The target was proteasome assembly chaperone 3 from a flowering plant, and the binder was a nanobody. Its site on the target combined a stretch of strands, offering hydrophobic side chains and exposed backbone, with the more polar face of a neighbouring helix. Every structure and effect on binding described here came from computational prediction, not from laboratory measurement.

Target sequence: MESSVQHFPVTHKECSVVIKGNKTDMVISGYDDHFLVIATQIGSMGTILHARFSMMYSAFVARKDESLSIHPTFNVSVIFGKRDEPMLVACARQLIEHISTSGSSKPLVLSLGLQDHSSETLRGVVSAVTANRVW

Starting nanobody, numbered sequentially and not by an antibody scheme: EVQLVESGGGVVQPGGSLRLSCAASGFTFSDIYMSWVRQAPGKGPEWVSWINFDGIAKFYADSVKGRFTISRDNSKNTLYLQMNSLRPEDTALYYCATDDQDEGILESSSQGTLVTVSS

Folding the sequences together gives this model.
């Protein structure tokens, strides 16, 4: 029903910070089924990434043996934008790690419209998001 | 060459505590996610705990949550596992492992350190 979607509170924060000399506008929102984080220095969405946590069997390789062990897995994919951006993937992965450690199983949708993808800029984004987290 | 050397295992009574260490060399430790894995006699490996590269994000298997604490000291290239309130079912050979989230692989070439919990 149309009305039920709009009646649930969305945990929502907006902020603006300066990262590496660039004004960075941020939206951090918690929905019933996901978190949304937007960080833009360019006034547009930039690259959109999806990150999720799951418990999955993964290969364990020890000395001459290979076996499977269940452990936490953090999957990141690019929904929109250039896919060869490892620093953006690392940013999304770090954020979903923090979300999952807080006890939430919700996935993250991350929109990054940044002037540069340097480690300084991405550390600044992670720090600002963490300071304003809704999880 | 990547090297991981575990220490701190031993025999302890139920309810006791041990602190395991894992000394790492041959790679940039501060860039790598790490896990503790254990293997009880006659069983397959069981993931125990995970820590991200800067030590802020940590995760635990349900069987050890609240009793075990993972930590790392990147200045000493060392990973730790503080094990409290030990139980007989914690008896196992404990290994540290590098965790490649992109490949979904836990890797260890180490011998591990034995923890025996018995009265």
């Amino acid at each position: 029903m149309e009305s039920s979607v709009q009646h649930f509170p969305v945990t929502h924060k907006e902020c603006s910070v300066v990262i590496k000399g660039n004004k960075t506008d941020m939206v951090i929102s918690g929905y019933d089924d996901h978190f949304l984080v937007i960080a833009t220095q360019i006034g547009s969405m930039g690259t959109i990434l999806h990150a999720r946590f799951s418990m999955m069997y993964s290969a364990f390789v020890a000395r001459k043996d290979e076996s499977l062990s269940i452990h936490p897995t953090f999957n990141v994919s690019v929904i929109f934008g250039k896919r060869d951006e490892p620093m953006l993937v690392a940013c999304a992965r770090q954020l979903i790690e923090h979300i999952s450690t807080s006890g939430s199983s919700k996935p993250l949708v991350l929109s990054l419209g940044l002037q540069d993808h340097s480690s300084e800029t991405l550390r600044g984004v992670v720090s600002a998001v963490t300071a304003n987290r809704v999880w | 060459e990547v090297q991981l050397v575990e220490s701190g295992g031993g025999v302890v009574q139920p309810g006791g505590s041990l602190r395991l260490s894992c000394a790492a060399s041959g790679f940039t430790f501060s860039d790598i996610y790490m896990s503790w894995v254990r293997q009880a006699p006659g069983k397959g490996p069981e993931w125990v705990s995970w820590i991200n590269f800067d030590g802020i994000a940590k995760f635990y298997a349900d069987s050890v949550k609240g009793r075990f604490t993972i930590s790392r000291d990147n200045s000493k290239n060392t990973l730790y596992l503080q094990m409290n309130s030990l139980r007989p079912e914690d008896t196992a050979l404990y290994y540290c492992a590098t965790d490649d989230q992109d490949e979904g692989i836990l890797e260890s070439s180490s011998q591990g350190t034995l923890v025996t919990v018995s009265s």

In the starting model, binder V37, P45, L106 and S108 gathered around target F60, while binder W47, W50 and F59 covered target P72. On the helix, target E97 accepted hydrogen bonds from binder Y33 and N52, and target R93 formed a salt bridge with binder D102. Each trial altered the parent sequence, meaning the best binder up to that point.

Trial 1 made the swap D54S, at an aspartate that only grazed target Q94. With D54S, the binder was predicted to bind less tightly, and the swap was dropped. The variant could not be placed reliably on the target. So faint a contact did not explain the loss, though the aspartate may have helped shape its loop.

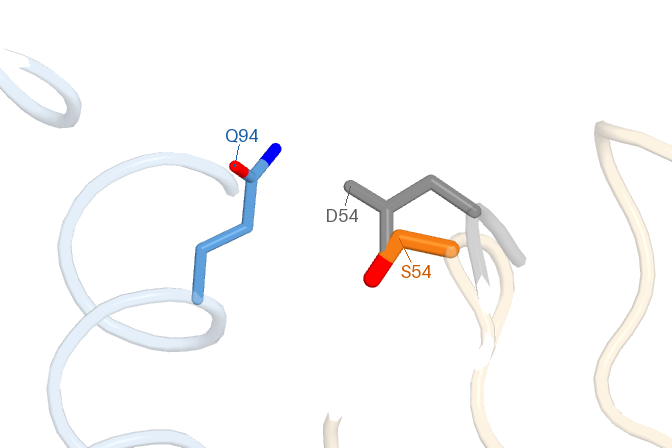
Binder swap D54S beside target Q94, with the old side chain in gray, the new one in orange and the target in blue. Throughout, dashed lines are the polar contacts of just the one model drawn; the text follows the consensus of the predictions, so the two can differ.

Trial 2 tested W50Y, at a tryptophan lying against target P72, F74 and E97. Predicted affinity worsened, and W50 stayed. No dependable pose emerged. Tyrosine's smaller ring probably could not span the strands and the helix as the indole had.

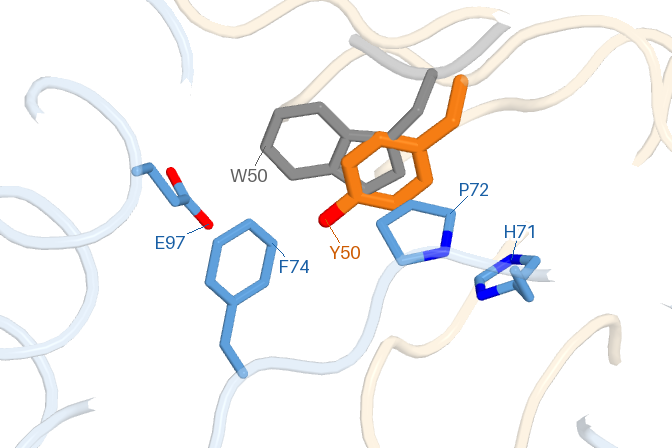
Binder swap W50Y with target H71, P72, F74 and E97.

Trial 3 introduced N52Y, replacing an asparagine hydrogen-bonded to target E97. For this variant, computed affinity fell sharply relative to the parent sequence, which was retained. The binding geometry became uncertain. A bulky ring in place of a short amide may have crowded the helix as well as removing the bond.

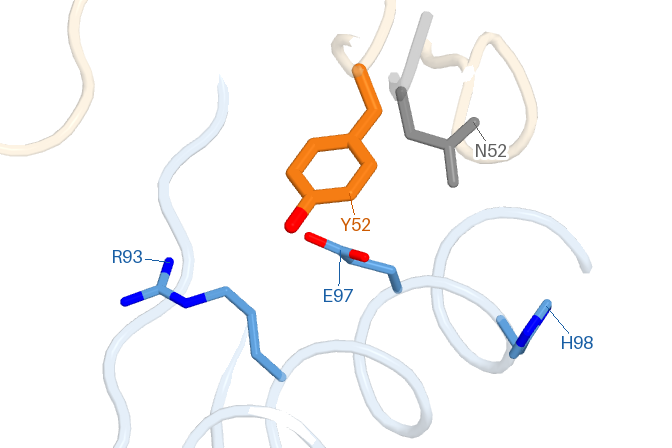
Binder swap N52Y with target R93, E97 and H98.

Trial 4 combined F59N and D102M. The phenylalanine had rested on target F53 and P72, and the aspartate had paired with target R93. With both swaps, the binder was expected to bind far less tightly, and neither was kept. There was no convincing pose. Losing either the hydrophobic contact or the charge pair could have been responsible.

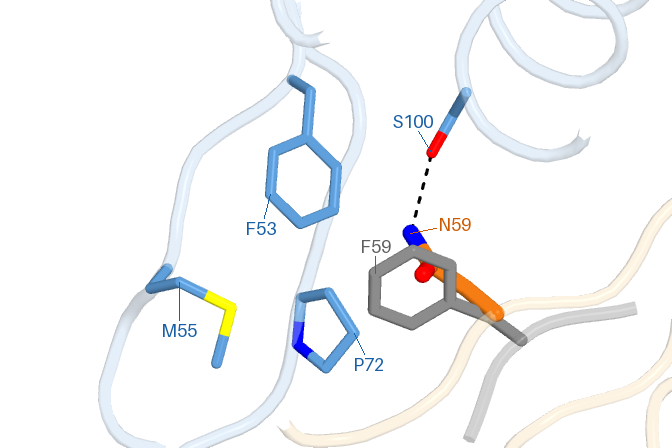
Binder swap F59N with target F53, M55, P72 and S100.

Trial 5 paired A57Q with D99M, where the alanine had sat against target E97 and the aspartate had brushed target H71. Modelled affinity worsened greatly, so the starting design remained the parent sequence. The new contacts could not be resolved. Both side chains grew longer and may have been hard to fit, but their effects were not separable.

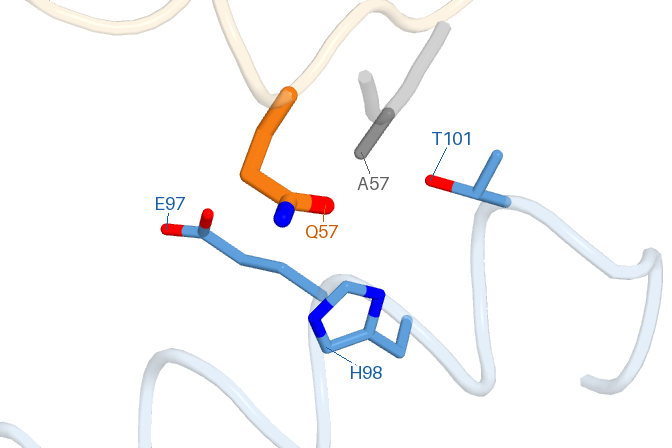
Binder swap A57Q with target E97, H98 and T101.

Trial 6 tried F59L alone, at the ring contacting target F53 and P72. For the F59L variant, predicted affinity rose, and it became the parent sequence. Leucine kept both contacts and also reached target F74 and T101, while binder I56 settled against target H98. The branched side chain apparently fitted this pose better while keeping the patch hydrophobic.

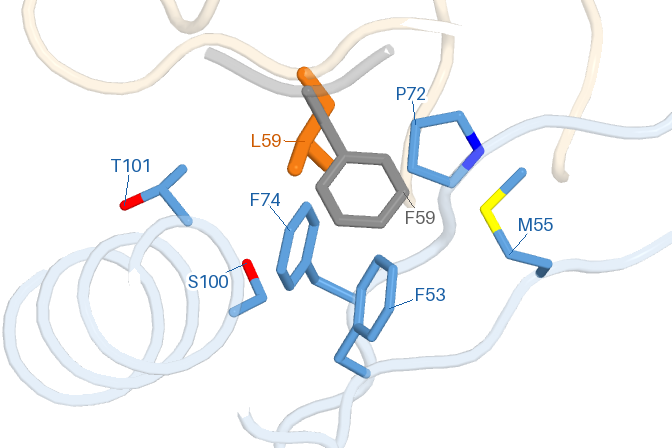
Binder swap F59L with target F53, M55, P72, F74, S100 and T101.

Trial 7 made F53M and I105V. Binder F53 had leaned on target Q94, and binder I105 had lightly touched target S58 and A59. With these swaps, the modelled binder appeared to bind about as tightly, and they were not adopted. Methionine found no lasting partner, valine skimmed target A59 and V61, and binder E107 gained contact with target V61. Small losses and gains may have cancelled.

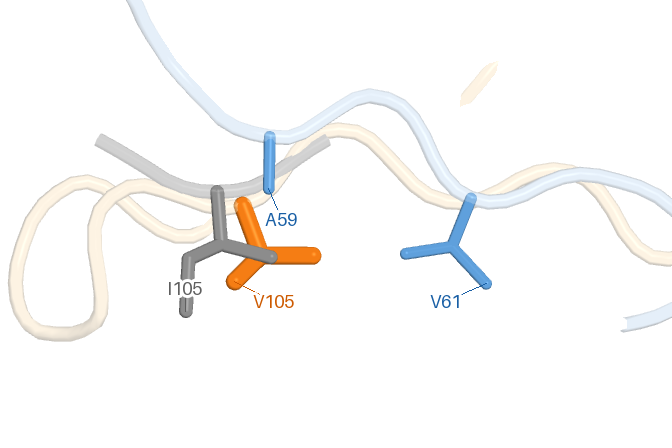
Binder swap I105V with target A59 and V61.

Trial 8 tested D99T, at an aspartate that now hydrogen-bonded to target H71. Predicted affinity was roughly maintained, and the parent sequence stood. Threonine made no consistent contact. Binder Q101 gained contact with target R93, while binder F53, I56 and A57 lost contacts along the helix. The bond to target H71 thus seemed dispensable.

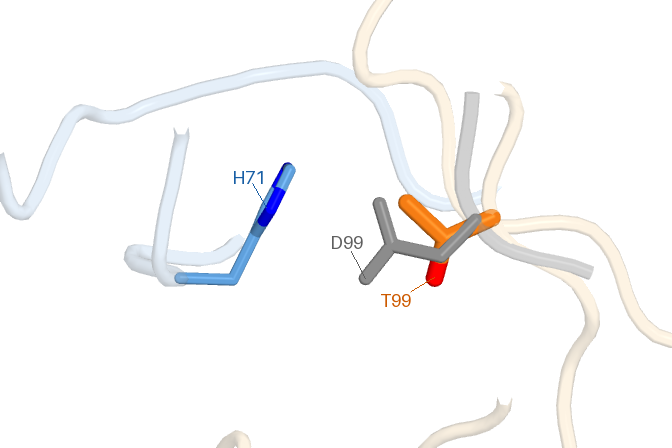
Binder swap D99T with target H71.

Trial 9 combined Y33S and I56V. The tyrosine had both pressed against and hydrogen-bonded to target E97, and the isoleucine had contacted target H98. For this variant, computed affinity rose, and both swaps joined F59L in the parent sequence. Serine had no stable contact, valine stayed on target H98, and binder E107 met target V61. Smaller side chains may have eased the fit against the helix, though neither swap could be credited alone.

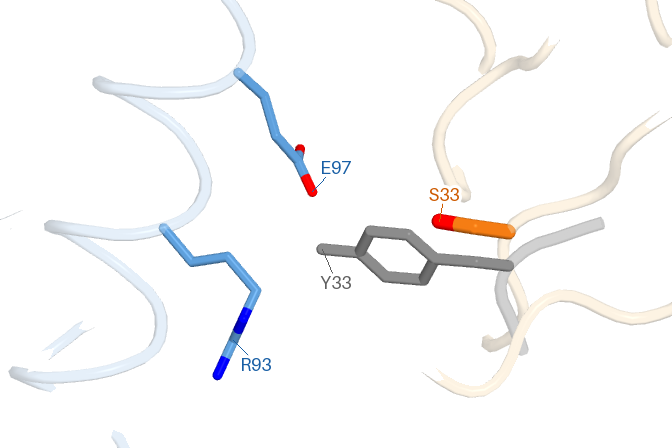
Binder swap Y33S with target R93 and E97.

Trial 10 paired F53S with K58F. Binder F53 had rested on target Q94, and the lysine had only just reached target T101. With the pair, the binder was predicted to bind about as tightly, so it was set aside. Serine lost the contact. Binder F58 lay against target T101 and formed a backbone hydrogen bond to it, but binder L59 left that threonine, suggesting an exchange of contacts with no net benefit.

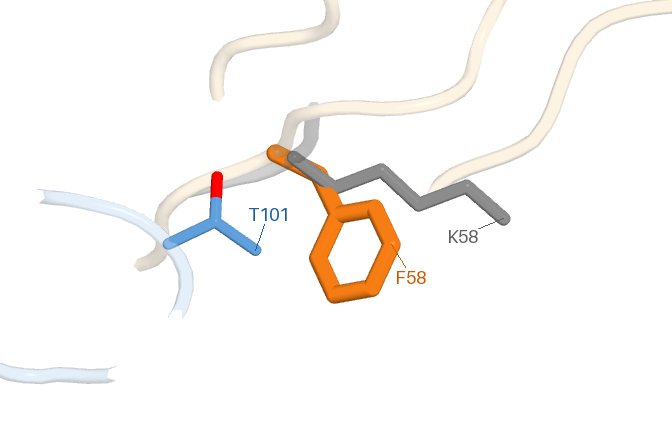
Binder swap K58F with target T101.

Trial 11 introduced D99H and Q101D. The aspartate had hydrogen-bonded to target H71, and the glutamine to the backbone of target P72 and F74. Expected affinity worsened greatly, and both were discarded. No trustworthy pose was found. The tolerance for D99T cast suspicion on Q101D, since aspartate is shorter and lacks glutamine's hydrogen bond donor, but a poorly fitting histidine was also possible.

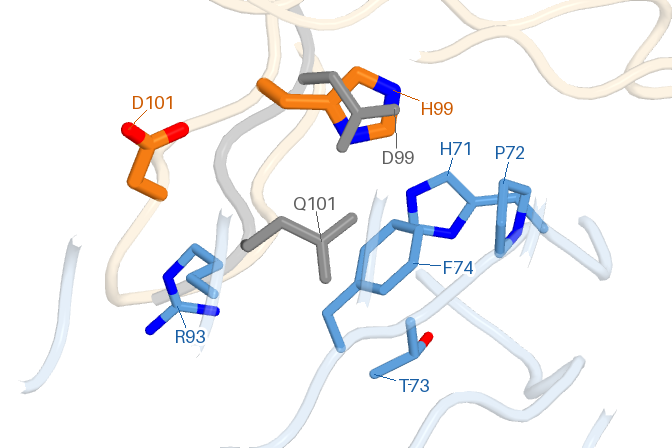
Binder swaps Q101D and D99H laid onto the earlier design's pose, with target H71, P72, T73, F74 and R93.

Trial 12 made A57L, at the alanine touching target E97. For the A57L variant, predicted affinity stayed about level, and alanine was retained. Leucine reached target E97, H98 and T101, and new bonds included a salt bridge from binder D99 to target R93. However, binder W50 left target P72, binder N52 lost its bond to target E97, and binder V56 left target H98. The added bulk seemed only to redistribute the interface.

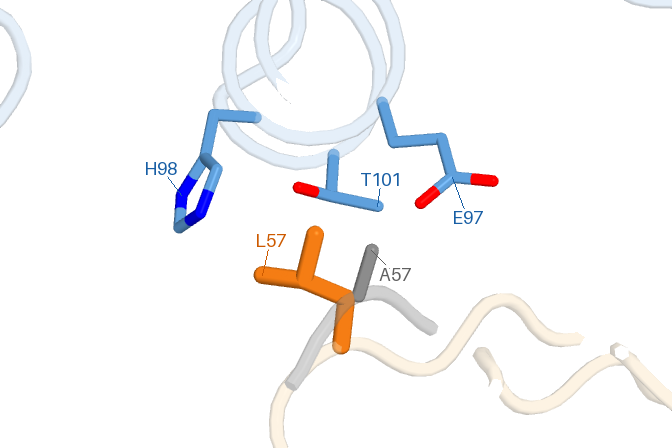
Binder swap A57L with target E97, H98 and T101.

Trial 13 tested the reversion L59F, at a leucine then contacting target F53, P72, S100 and T101. With L59F, the binder was predicted to bind more tightly, and this became the parent sequence. The pose shifted, placing the ring on target F53, M55 and S100. Binder D31 gained a salt bridge to target R123, and binder S33 and Q39 gained hydrogen bonds to target E97 and D65, respectively. Losses included the bond from binder N52 to target E97. Since leucine had been favored earlier, the preference at position 59 apparently depended on positions 33 and 56, whose smaller residues may have permitted the new pose.

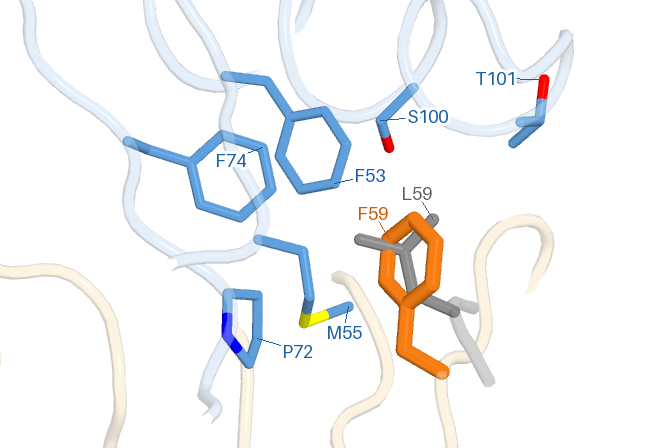
Binder swap L59F with target F53, M55, P72, F74, S100 and T101.

Trial 14 combined S33T and V56T, where serine had hydrogen-bonded to target E97 and valine had rested on target H98. Computed affinity worsened greatly, and neither was kept. The binder moved: its T33 had no steady partner, its T56 hydrogen-bonded to target H98, and its Q39 and P45 lost contact with target D65. New contacts on the strands evidently did not compensate. Either extra bulk at 33 or polarity at 56 could have unsettled the pose.

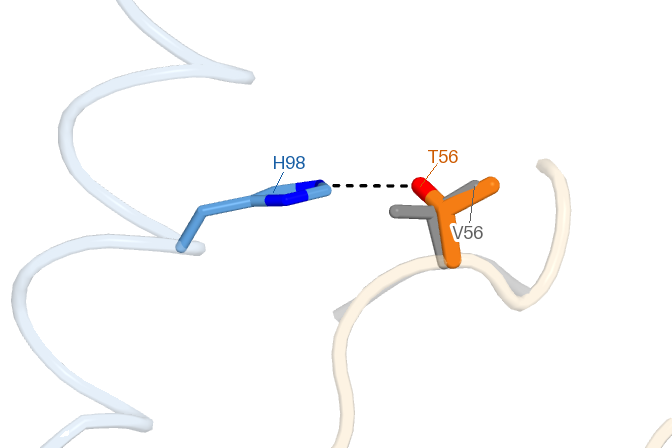
Binder swap V56T with target H98, the old binder laid onto the new pose.

Trial 15 paired N52E with S108R. The asparagine had lain against target E97, and the serine against target R63. For this variant, modelled affinity fell steeply, leaving the parent sequence unchanged. The complex could not be modelled with confidence. Each swap put a charge beside a like charge on the target, so repulsion at either site was plausible.

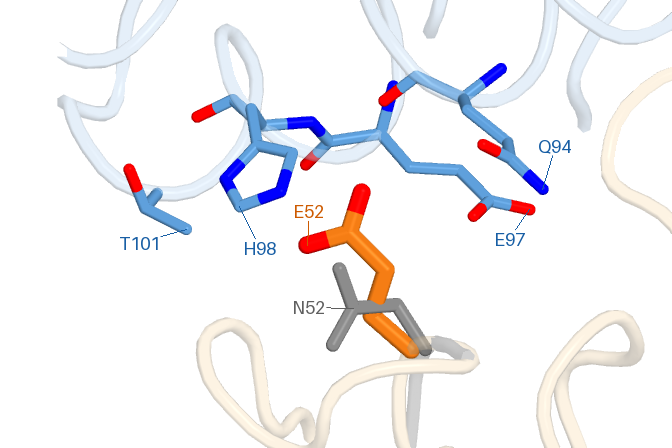
Binder swap N52E laid onto the earlier design's pose, with target Q94, E97, H98 and T101.

Trial 16 made S33Y and V56S, again replacing the partners of target E97 and H98. With these swaps, the binder was expected to bind far less tightly, and both were dropped. Tyrosine regained its original contacts with target E97, while serine scarcely reached target H98. The pose shifted, restoring the bond from binder N52 to target E97 but breaking those from binder D31 and Q39 to target R123 and D65. The large ring may have pushed the binder back toward its earlier seating.

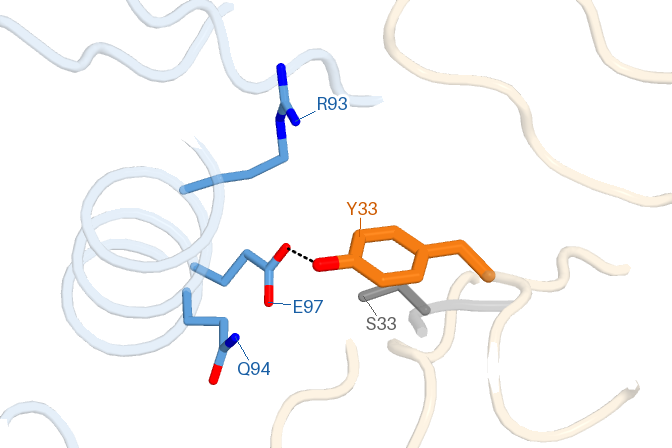
Binder swap S33Y with target R93, Q94 and E97.

Trial 17 tested V56S alone, at the valine lying on target H98. Predicted affinity worsened, and valine stayed. Serine only grazed target H98 and T101, and binder D102 and L106 lost contacts with target N75 and A62, respectively. Valine's nonpolar surface probably suited the histidine ring better. The loss was smaller than in trial 16, implying that S33Y had added a cost of its own there.

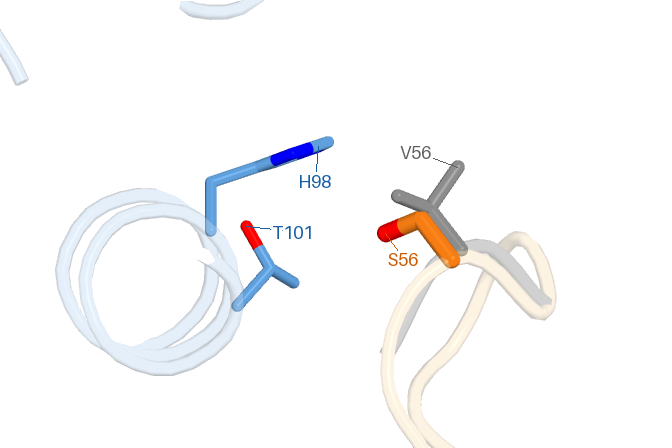
Binder swap V56S with target H98 and T101.

Trial 18 introduced L106K. The leucine had contacted target F60 and A62, and its backbone had paired with that of target V61 and R63. For the L106K variant, computed affinity stayed about level, and the swap was not adopted. Lysine held no persistent contact and several other contacts were lost, while binder S33 gained a hydrogen bond to target R93. The contacts did not explain why so much change was tolerated.

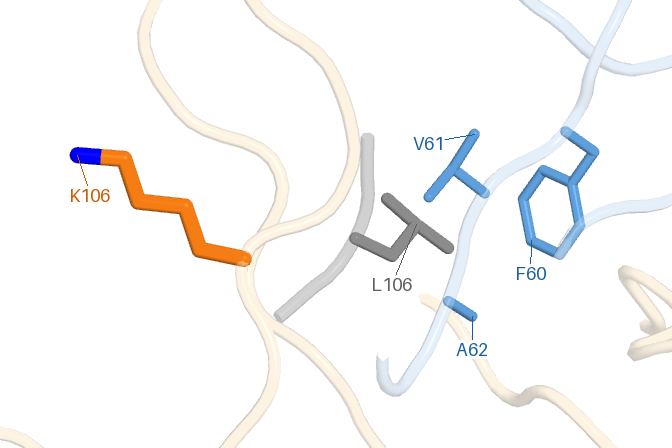
Binder swap L106K with target F60, V61 and A62.

The best design overall came from trial 13. Because position 59 had returned to phenylalanine, it differed from the start only by Y33S and I56V. It was predicted to bind far better than the starting nanobody, with moderate confidence in the modelled interface.

Final sequence: EVQLVESGGGVVQPGGSLRLSCAASGFTFSDISMSWVRQAPGKGPEWVSWINFDGVAKFYADSVKGRFTISRDNSKNTLYLQMNSLRPEDTALYYCATDDQDEGILESSSQGTLVTVSS

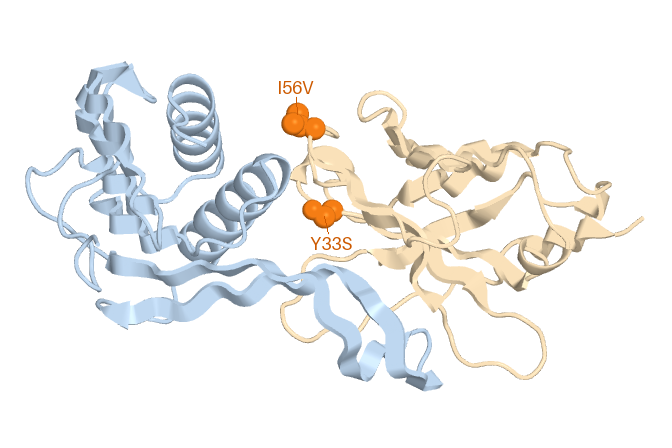
The whole final complex, with the target in pale blue, the binder in pale orange and the side chains that differ from the start as orange spheres.

Taken together, the predictions favored hydrophobic cover over the target's strands and compact side chains at binder positions 33 and 56, facing its helix. Binder V37, P45 and W47 covered target F60, and binder G104 and L106 paired with the target backbone, although of these only position 106 was varied, and it tolerated lysine. Tryptophan was preferred to tyrosine at binder position 50, bridging target P72, F74 and E97. Binder position 59 suited a hydrophobic residue: leucine alongside the original Y33 and I56, phenylalanine alongside S33 and V56. Against the helix, the favored binder had serine at 33 and asparagine at 52 for target E97, valine at 56 and aspartate at 54 for target H98, and aspartate at 31 for target R123.

The predictions disfavored tyrosine at binder position 52 and serine at 54 or 56. Paired swaps also argued, less directly, against enlarging binder S33, placing like charges beside target E97 and R63, and altering binder Q101 or D102. Extra contacts from larger residues at binder positions 57 and 58 brought no predicted gain, as they came with losses elsewhere in the interface.